The target is a helix-turn-helix DNA binding domain protein.

Target sequence: MSIRDLLTERSKPRAAVCTTCQWFATQPEDEQAAAKEWAAAGFSSAELWRGIRELGYPLGEAALRRHFKECS

Starting binder sequence: SFSKKELIKIMIIMMKKIKKELLKIASKEDKKRVEELFNEYESSFEYMENRVDLYSFEIIKAVFRSFRSDMEEELGDYYEKYVFEFDFMEKLLN

Computed backbone of the complex, before any changes:
Amino acid sequence: MSIRDLLTERSKPRAAVCTTCQWFATQPEDEQAAAKEWAAAGFSSAELWRGIRELGYPLGEAALRRHFKECS
Amino acid sequence: SFSKKELIKIMIIMMKKIKKELLKIASKEDKKRVEELFNEYESSFEYMENRVDLYSFEIIKAVFRSFRSDMEEELGDYYEKYVFEFDFMEKLLN
């Protein structure tokens, strides 16, 4: 297995099954864009997490941070 | 077939059973990791149970798959003991 195969495997399955990606896809498009802008601006993930919990985000802050590291 | 709420309850019950069994056999150091992982996902499923109308079956399945993936990654040797239980739980969500 080449390094390229490893990169493909890590990228494909994670992106395809990322729960945070799937949850954001259920939200209005402007909220999806706002979350990306929040992360890109480097604002607090804890603050974002508290906000999206009110919208029904089902996972912990760690899952949200992983999403922005791996799926953005 | 089961409703979303019934499936979430079944997931919580099975997770609590597996957690209890793992805490009997895990090393001291691994017990902390078992508790942290299971408590986090139990909280996620309990949160969804209380607001079940906010979630499709697809989101509930995705949360379960996240749990299964983290279990395999973080507790791999223990995960192998329960693959059939994880398969059963995932099959209920299909």
């Amino acid at each position: 297995m080449s390094i390229r195969d490893l990169l493909t495997e890590r990228s494909k399955p994670r992106a395809a099954v990322c729960t945070t990606c799937q949850w954001f896809a259920t939200q209005p498009e402007d909220e999806q864009a706002a979350a990306k802008e929040w992360a890109a601006a480097g604002f607090s993930s804890a603050e974002l997490w508290r906000g999206i919990r009110e919208l029904g985000y089902p996972l912990g802050e760690a899952a949200l941070r992983r999403h922005f590291k791996e799926c953005s | 077939s089961f409703s979303k709420k019934e499936l979430i309850k079944i997931m919580i019950i099975m997770m609590k059973k597996i957690k209890k069994e793992l805490l009997k056999i895990a090393s001291k150091e691994d017990k902390k990791r078992v508790e942290e992982l299971f408590n986090e996902y139990e909280s996620s499923f309990e949160y969804m149970e209380n607001r079940v109308d906010l979630y499709s079956f697809e989101i509930i399945k995705a949360v379960f798959r996240s749990f299964r993936s983290d279990m395999e990654e973080e507790l791999g040797d223990y995960y192998e003991k329960y693959v059939f239980e994880f398969d059963f739980m995932e099959k209920l969500l299909n």

Nothing here was measured: all structures and effects on binding are computational predictions.

## Mutant 1: Leu54Gln

Leu54, in the binder's second helix, only grazes target Leu55 and Gly56. Leu54Gln: a better binder, by prediction. The glutamine makes equally faint contact, while binder Ser69 and Glu73 lose their hydrogen bond and salt bridge to target Arg14. The contacts do not explain the gain. This mutant becomes the parent sequence, on which further substitutions are made.

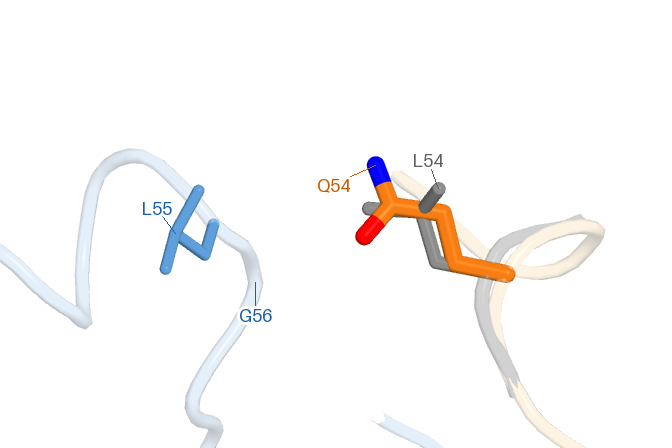
Leu54Gln, with the old side chain in gray, the new one in orange, and target Leu55 and Gly56 in blue. In every panel, a dashed line is a polar contact in that particular model; the text follows the consensus of the predictions, so the two can differ.

## Mutant 2: Tyr47Gln and Tyr55His

Binder Tyr47, in helix 2, hydrogen-bonds to the backbone of target Arg53 and lies against Arg53, Gly56 and Pro58. Tyr55, in a binder loop, hydrogen-bonds to the backbone of target Gly56 and covers Gly56 and Pro58. In the prediction, Tyr47Gln with Tyr55His seems to diminish affinity sharply. No reliable bound arrangement emerges. The tyrosine rings may be needed to cover this target loop, though their roles cannot be separated here.

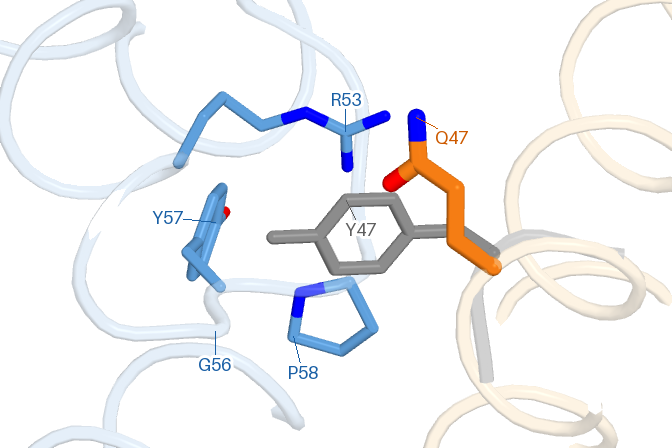
Tyr47Gln, overlaid on the parent's pose, with target Arg53, Gly56, Tyr57 and Pro58.

## Mutant 3: Gln54Asn

Binder Gln54, which brushes target Leu55 and Gly56, is shortened by one carbon. The predicted effect of Gln54Asn on binding is negative. Asparagine keeps no lasting contact with the target, and binder Ile59 loses touch with target Trp23. Both side chains end in an amide, so reach may matter as well as polarity. Gln54 stays.

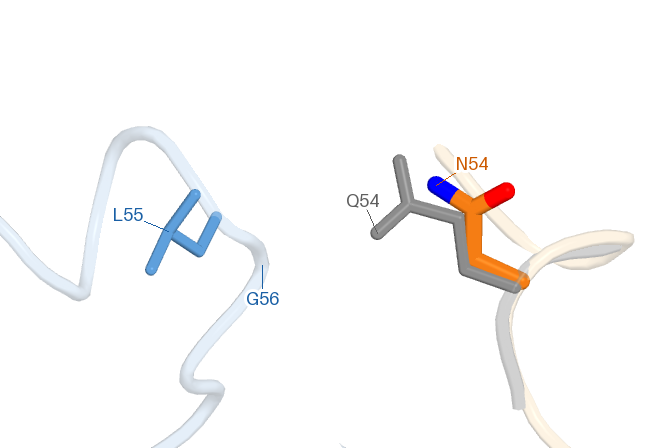
Gln54Asn beside target Leu55 and Gly56.

## Mutant 4: Tyr41Val

Tyr41, in binder helix 2, lightly touches target Leu59. My guess from the modelling is that Tyr41Val weakens binding. Valine has no stable target contact. Binder Phe67 now meets target Leu59, but binder Ile59 leaves target Trp23 and binder Ser66 loses its hydrogen bond to target Thr19. These scattered changes suggest that the large ring helps position the binder's helices, and the parent sequence keeps it.

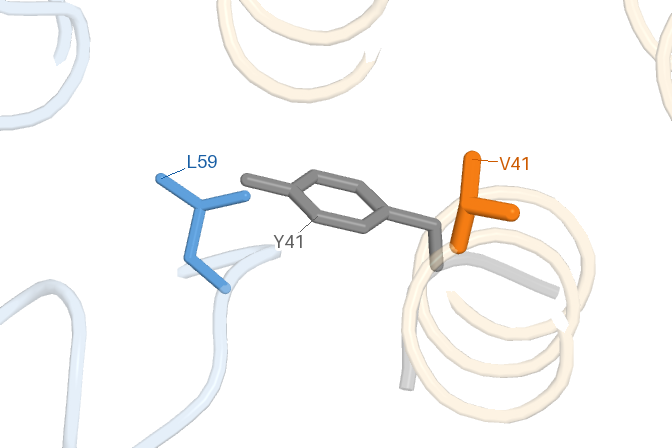
Tyr41Val with target Leu59.

## Mutant 5: Tyr47Asn and Met48Trp

Binder Tyr47 spans target Arg53, Gly56 and Pro58, and its helix 2 neighbor Met48 rests on the same proline. Tyr47Asn with Met48Trp: a far worse binder in the prediction. The mutant cannot be placed on the target with any certainty. Losing the ring at 47, crowding the proline with tryptophan, or both could be responsible.

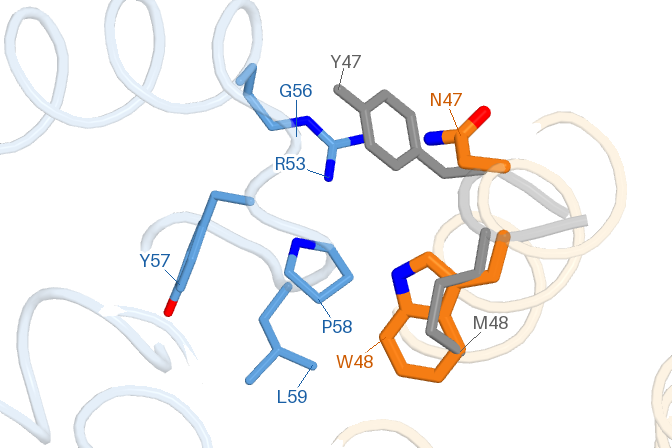
Tyr47Asn and Met48Trp, overlaid on the parent's pose, with target Arg53 and Gly56 through Leu59.

## Mutant 6: Tyr47Ser and Asp70Gln

Binder Tyr47 covers the target loop around Pro58, while Asp70, in binder helix 3, forms a salt bridge with target Arg66. Tyr47Ser with Asp70Gln seems to diminish computed affinity greatly. The complex is too uncertain for its contacts to be read. Serine lacks the ring and glutamine lacks the charge, so either substitution could contribute.

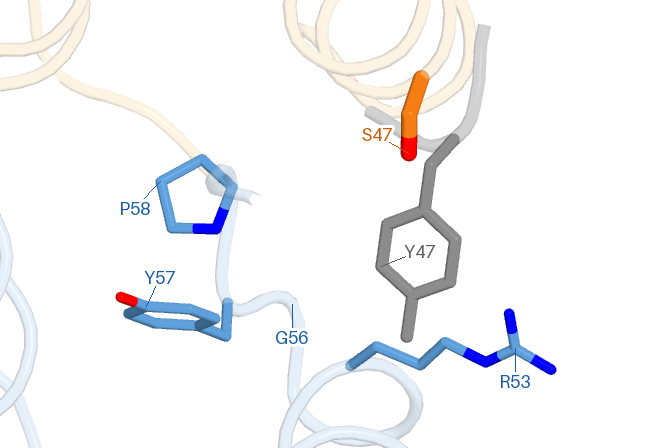
Tyr47Ser with target Arg53, Gly56, Tyr57 and Pro58.

## Mutant 7: Ser43Asp and Ala62Val

Ser43, in binder helix 2, just reaches target Arg53. Binder Ala62, in helix 3, sits against target Thr19 and hydrogen-bonds to it through its own backbone. The modelled effect of Ser43Asp with Ala62Val on binding is strongly negative. No convincing binding mode remains. Branched valine may fit poorly so close to the threonine, although the added charge at 43 could also be responsible.

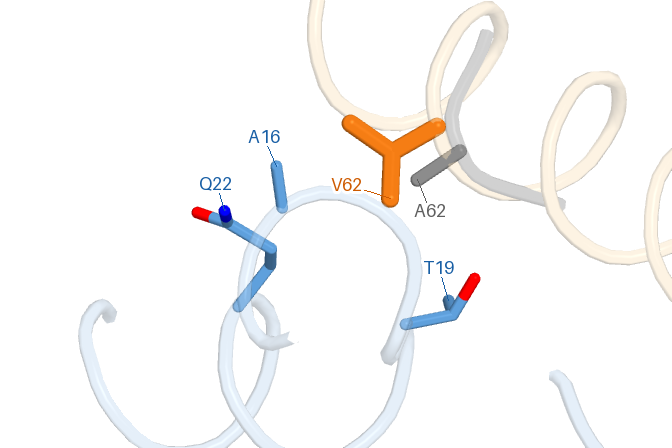
Ala62Val with target Ala16, Thr19 and Gln22.

## Mutant 8: Glu40Arg and Ala62Asn

Glu40, in binder helix 2, skims target Gly60, and binder Ala62 nestles against target Thr19. My guess, from the computation, is that Glu40Arg with Ala62Asn weakens binding severely. The binder finds no well-defined position on the target. The cause could be the charge reversal, the larger side chain at 62, or their combination.

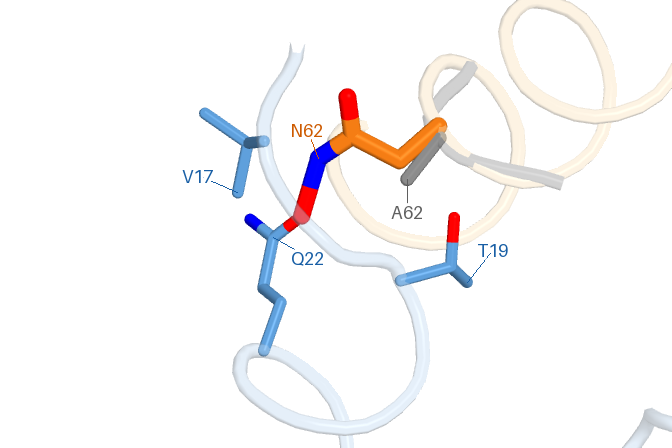
Ala62Asn with target Val17, Thr19 and Gln22.

## Mutant 9: Glu40Asn and Val63Ile

Binder Glu40 has only a glancing contact with target Gly60, whereas Val63, in binder helix 3, presses on target Pro58 and Leu59. Glu40Asn with Val63Ile: a much worse predicted binder. There is no dependable model of the complex. Isoleucine's extra carbon may overfill a tight space, but losing the charge at 40 could also matter. The parent sequence still carries only Leu54Gln.

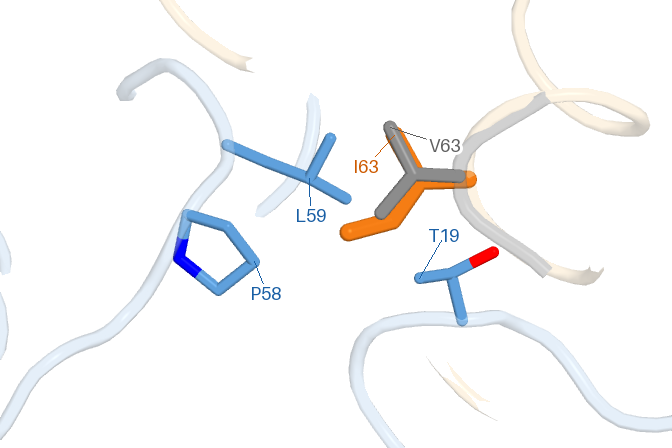
Val63Ile, overlaid on the parent's pose, with target Thr19, Pro58 and Leu59.

## Mutant 10: Tyr47Phe

Binder Tyr47 hydrogen-bonds to the backbone of target Arg53 and lays its ring across Arg53, Gly56 and Pro58. Tyr47Phe seems to enhance predicted affinity. The hydrogen bond disappears, but phenylalanine keeps the packing and extends it to target Tyr57. The ring therefore appears to be the useful part, and it may settle more closely without a hydroxyl to accommodate. Phe47 joins Gln54 in the parent sequence.

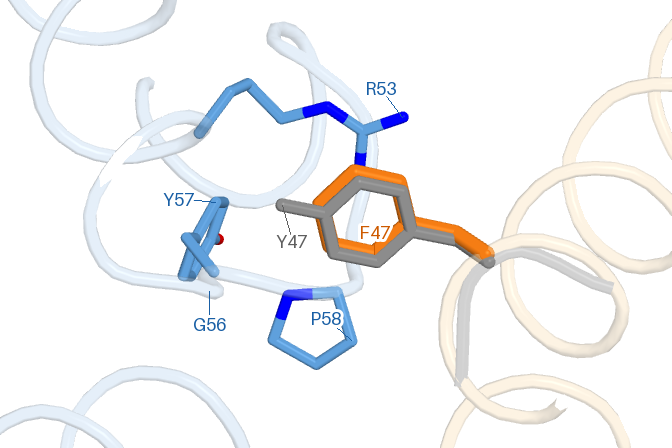
Tyr47Phe with target Arg53, Gly56, Tyr57 and Pro58.

## Mutant 11: Glu58Ser

Glu58, in binder helix 3, makes marginal contact with target Gln22. The computed effect of Glu58Ser on binding is roughly neutral. Serine touches Gln22 just as lightly, although the binder shifts on the target. This peripheral side chain probably contributes little, and the substitution is not kept.

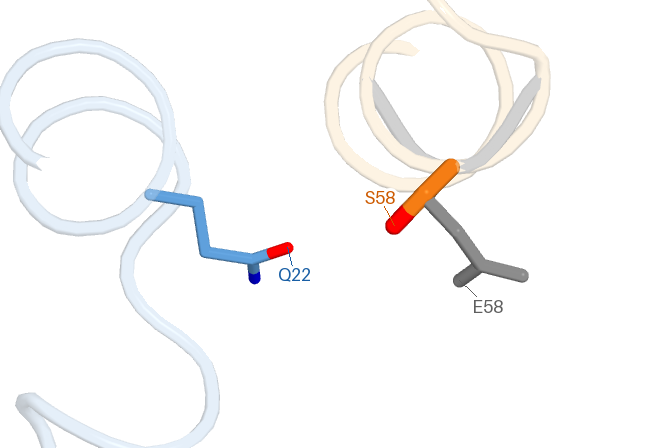
Glu58Ser beside target Gln22.

## Mutant 12: Ala62Asn and Ser66Asn

Binder Ala62 and Ser66, a turn apart on helix 3, both hydrogen-bond to target Thr19, the alanine through its backbone. Going by the prediction, my guess is that Ala62Asn with Ser66Asn weakens binding greatly. Both asparagines preserve the Thr19 contacts, and Asn62 adds a hydrogen bond to target Gln22, while binder Ile59 parts from target Thr26. These changes do not account for so large a drop, a reminder that an added hydrogen bond guarantees nothing.

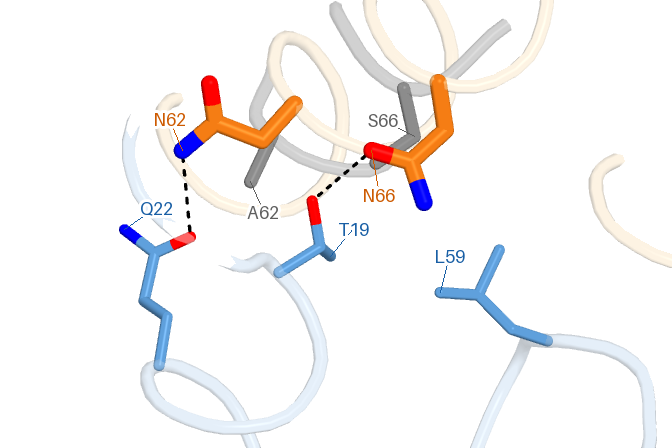
Ala62Asn and Ser66Asn with target Thr19, Gln22 and Leu59.

## Mutant 13: Phe47Gln

Binder Phe47 lies over target Arg53, Gly56, Tyr57 and Pro58. Phe47Gln: a far worse binder, as modelled. Glutamine trades that packing for hydrogen bonds to target Arg53 and the backbone of Gly56 and Tyr57. Such bonds compete with water and probably cannot repay the loss of a broad nonpolar surface. This lone substitution supports the importance of the ring, which the parent sequence retains.

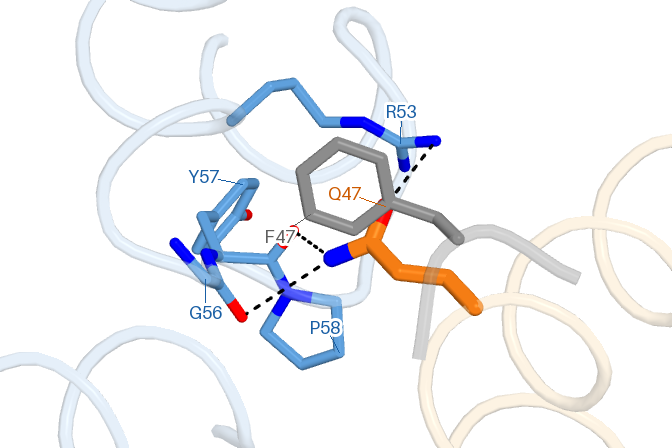
Phe47Gln with target Arg53, Gly56, Tyr57 and Pro58.

## Mutant 14: Ala62Ser and Ser66Glu

Binder Ala62 rests against target Thr19, and both its backbone and binder Ser66 hydrogen-bond to that threonine. Ala62Ser with Ser66Glu seems to enhance modelled affinity. Ser62 keeps alanine's contacts and adds hydrogen bonds to target Thr19 and Gln22. Glu66 leans on Thr19, hydrogen-bonds to its backbone and forms a salt bridge with target Arg66. Binder Ile59 loses contact with target Thr26.

A compact hydroxyl plausibly suits the close quarters at 62, while a long acidic side chain can reach the arginine, but neither can be credited alone. Both enter the parent sequence.

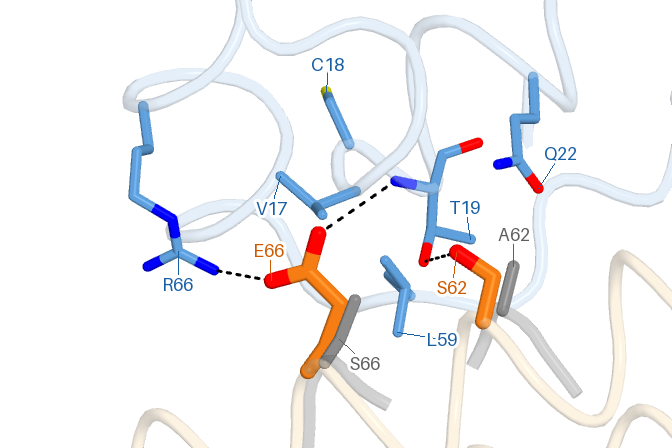
Ala62Ser and Ser66Glu with target Val17, Cys18, Thr19, Gln22, Leu59 and Arg66.

## Mutant 15: Val63Ala

Binder Val63 is in contact with target Pro58 and Leu59. The expected effect of Val63Ala on binding is about neutral. Alanine gives up those contacts, but its backbone hydrogen-bonds to target Thr19. Binder Ser44 now touches target Leu59, and binder Ser62 bonds to the Thr19 backbone, while binder Glu66 no longer leans on that threonine. The gains and losses may cancel. The parent sequence keeps Val63.

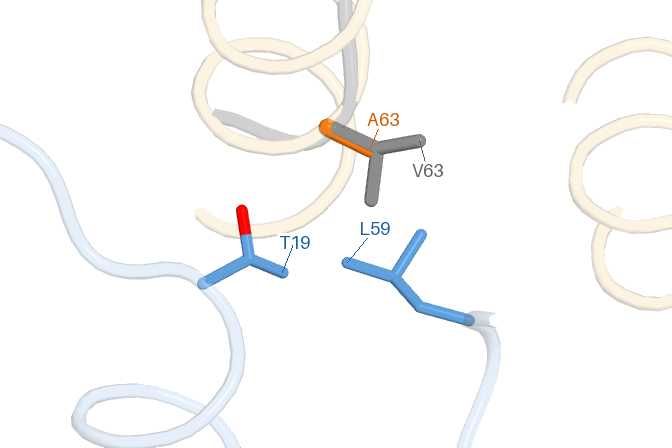
Val63Ala, with the parent overlaid on the mutant's pose, near target Thr19 and Leu59.

## Mutant 16: Met48Ser

Binder Met48 rests on target Pro58. My guess from the calculation is that Met48Ser weakens binding drastically. No trustworthy bound structure results. A short polar serine probably cannot replace methionine's flexible nonpolar cover over the proline, so Met48 stays.

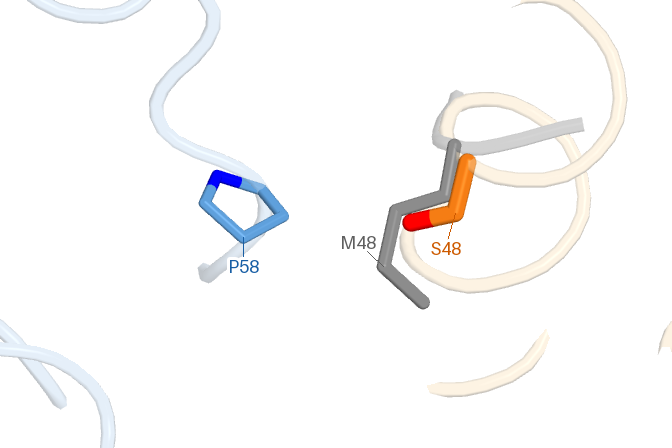
Met48Ser, overlaid on the parent's pose, with target Pro58.

## The final design and what the target favors

The best design is mutant 14, which carries Tyr47Phe, Leu54Gln, Ala62Ser and Ser66Glu. It is predicted to bind far better than the starting sequence, with moderate confidence in the modelled interface.

Final binder sequence: SFSKKELIKIMIIMMKKIKKELLKIASKEDKKRVEELFNEYESSFEFMENRVDQYSFEIIKSVFREFRSDMEEELGDYYEKYVFEFDFMEKLLN

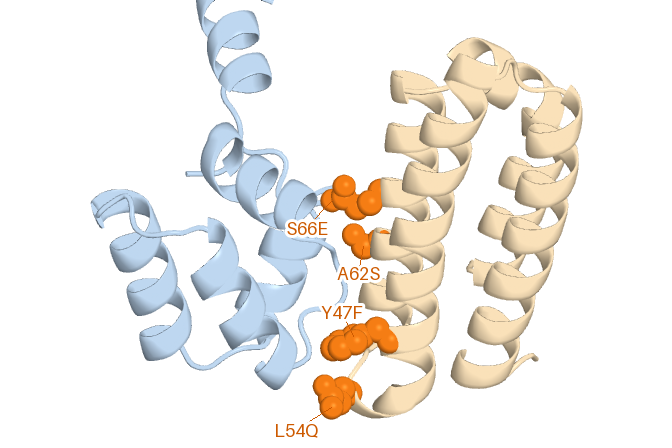
The final complex, with the target in pale blue, the binder in pale orange, and side chains that differ from the start as orange spheres.

The predictions favor a binder that covers the target's Gly56 to Leu59 loop with nonpolar surface. Binder position 47 calls for an aromatic ring, with phenylalanine preferred to tyrosine, and position 48 for methionine's long nonpolar chain. Binder Tyr41, Tyr55 and Val63 complete this cover, while Ser44 and Tyr55 hydrogen-bond to the loop's backbone. At the edge, glutamine is the best residue tried at binder position 54.

Along binder helix 3, the predictions favor a small serine at 62 paired with glutamate at 66, which together engage target Thr19, Gln22 and Arg66. Binder Asp70 also pairs with that arginine, and binder Ile59 lies against target Gln22 and Trp23. The binder tolerates serine at 58 or alanine at 63, without clear gain.

The predictions argue against replacing the binder's ring at 47 with a nonaromatic polar side chain, Met48 with serine, or Tyr41 with valine. Valine or asparagine at 62 and isoleucine at 63 also look unfavorable, though each was tried only alongside another substitution.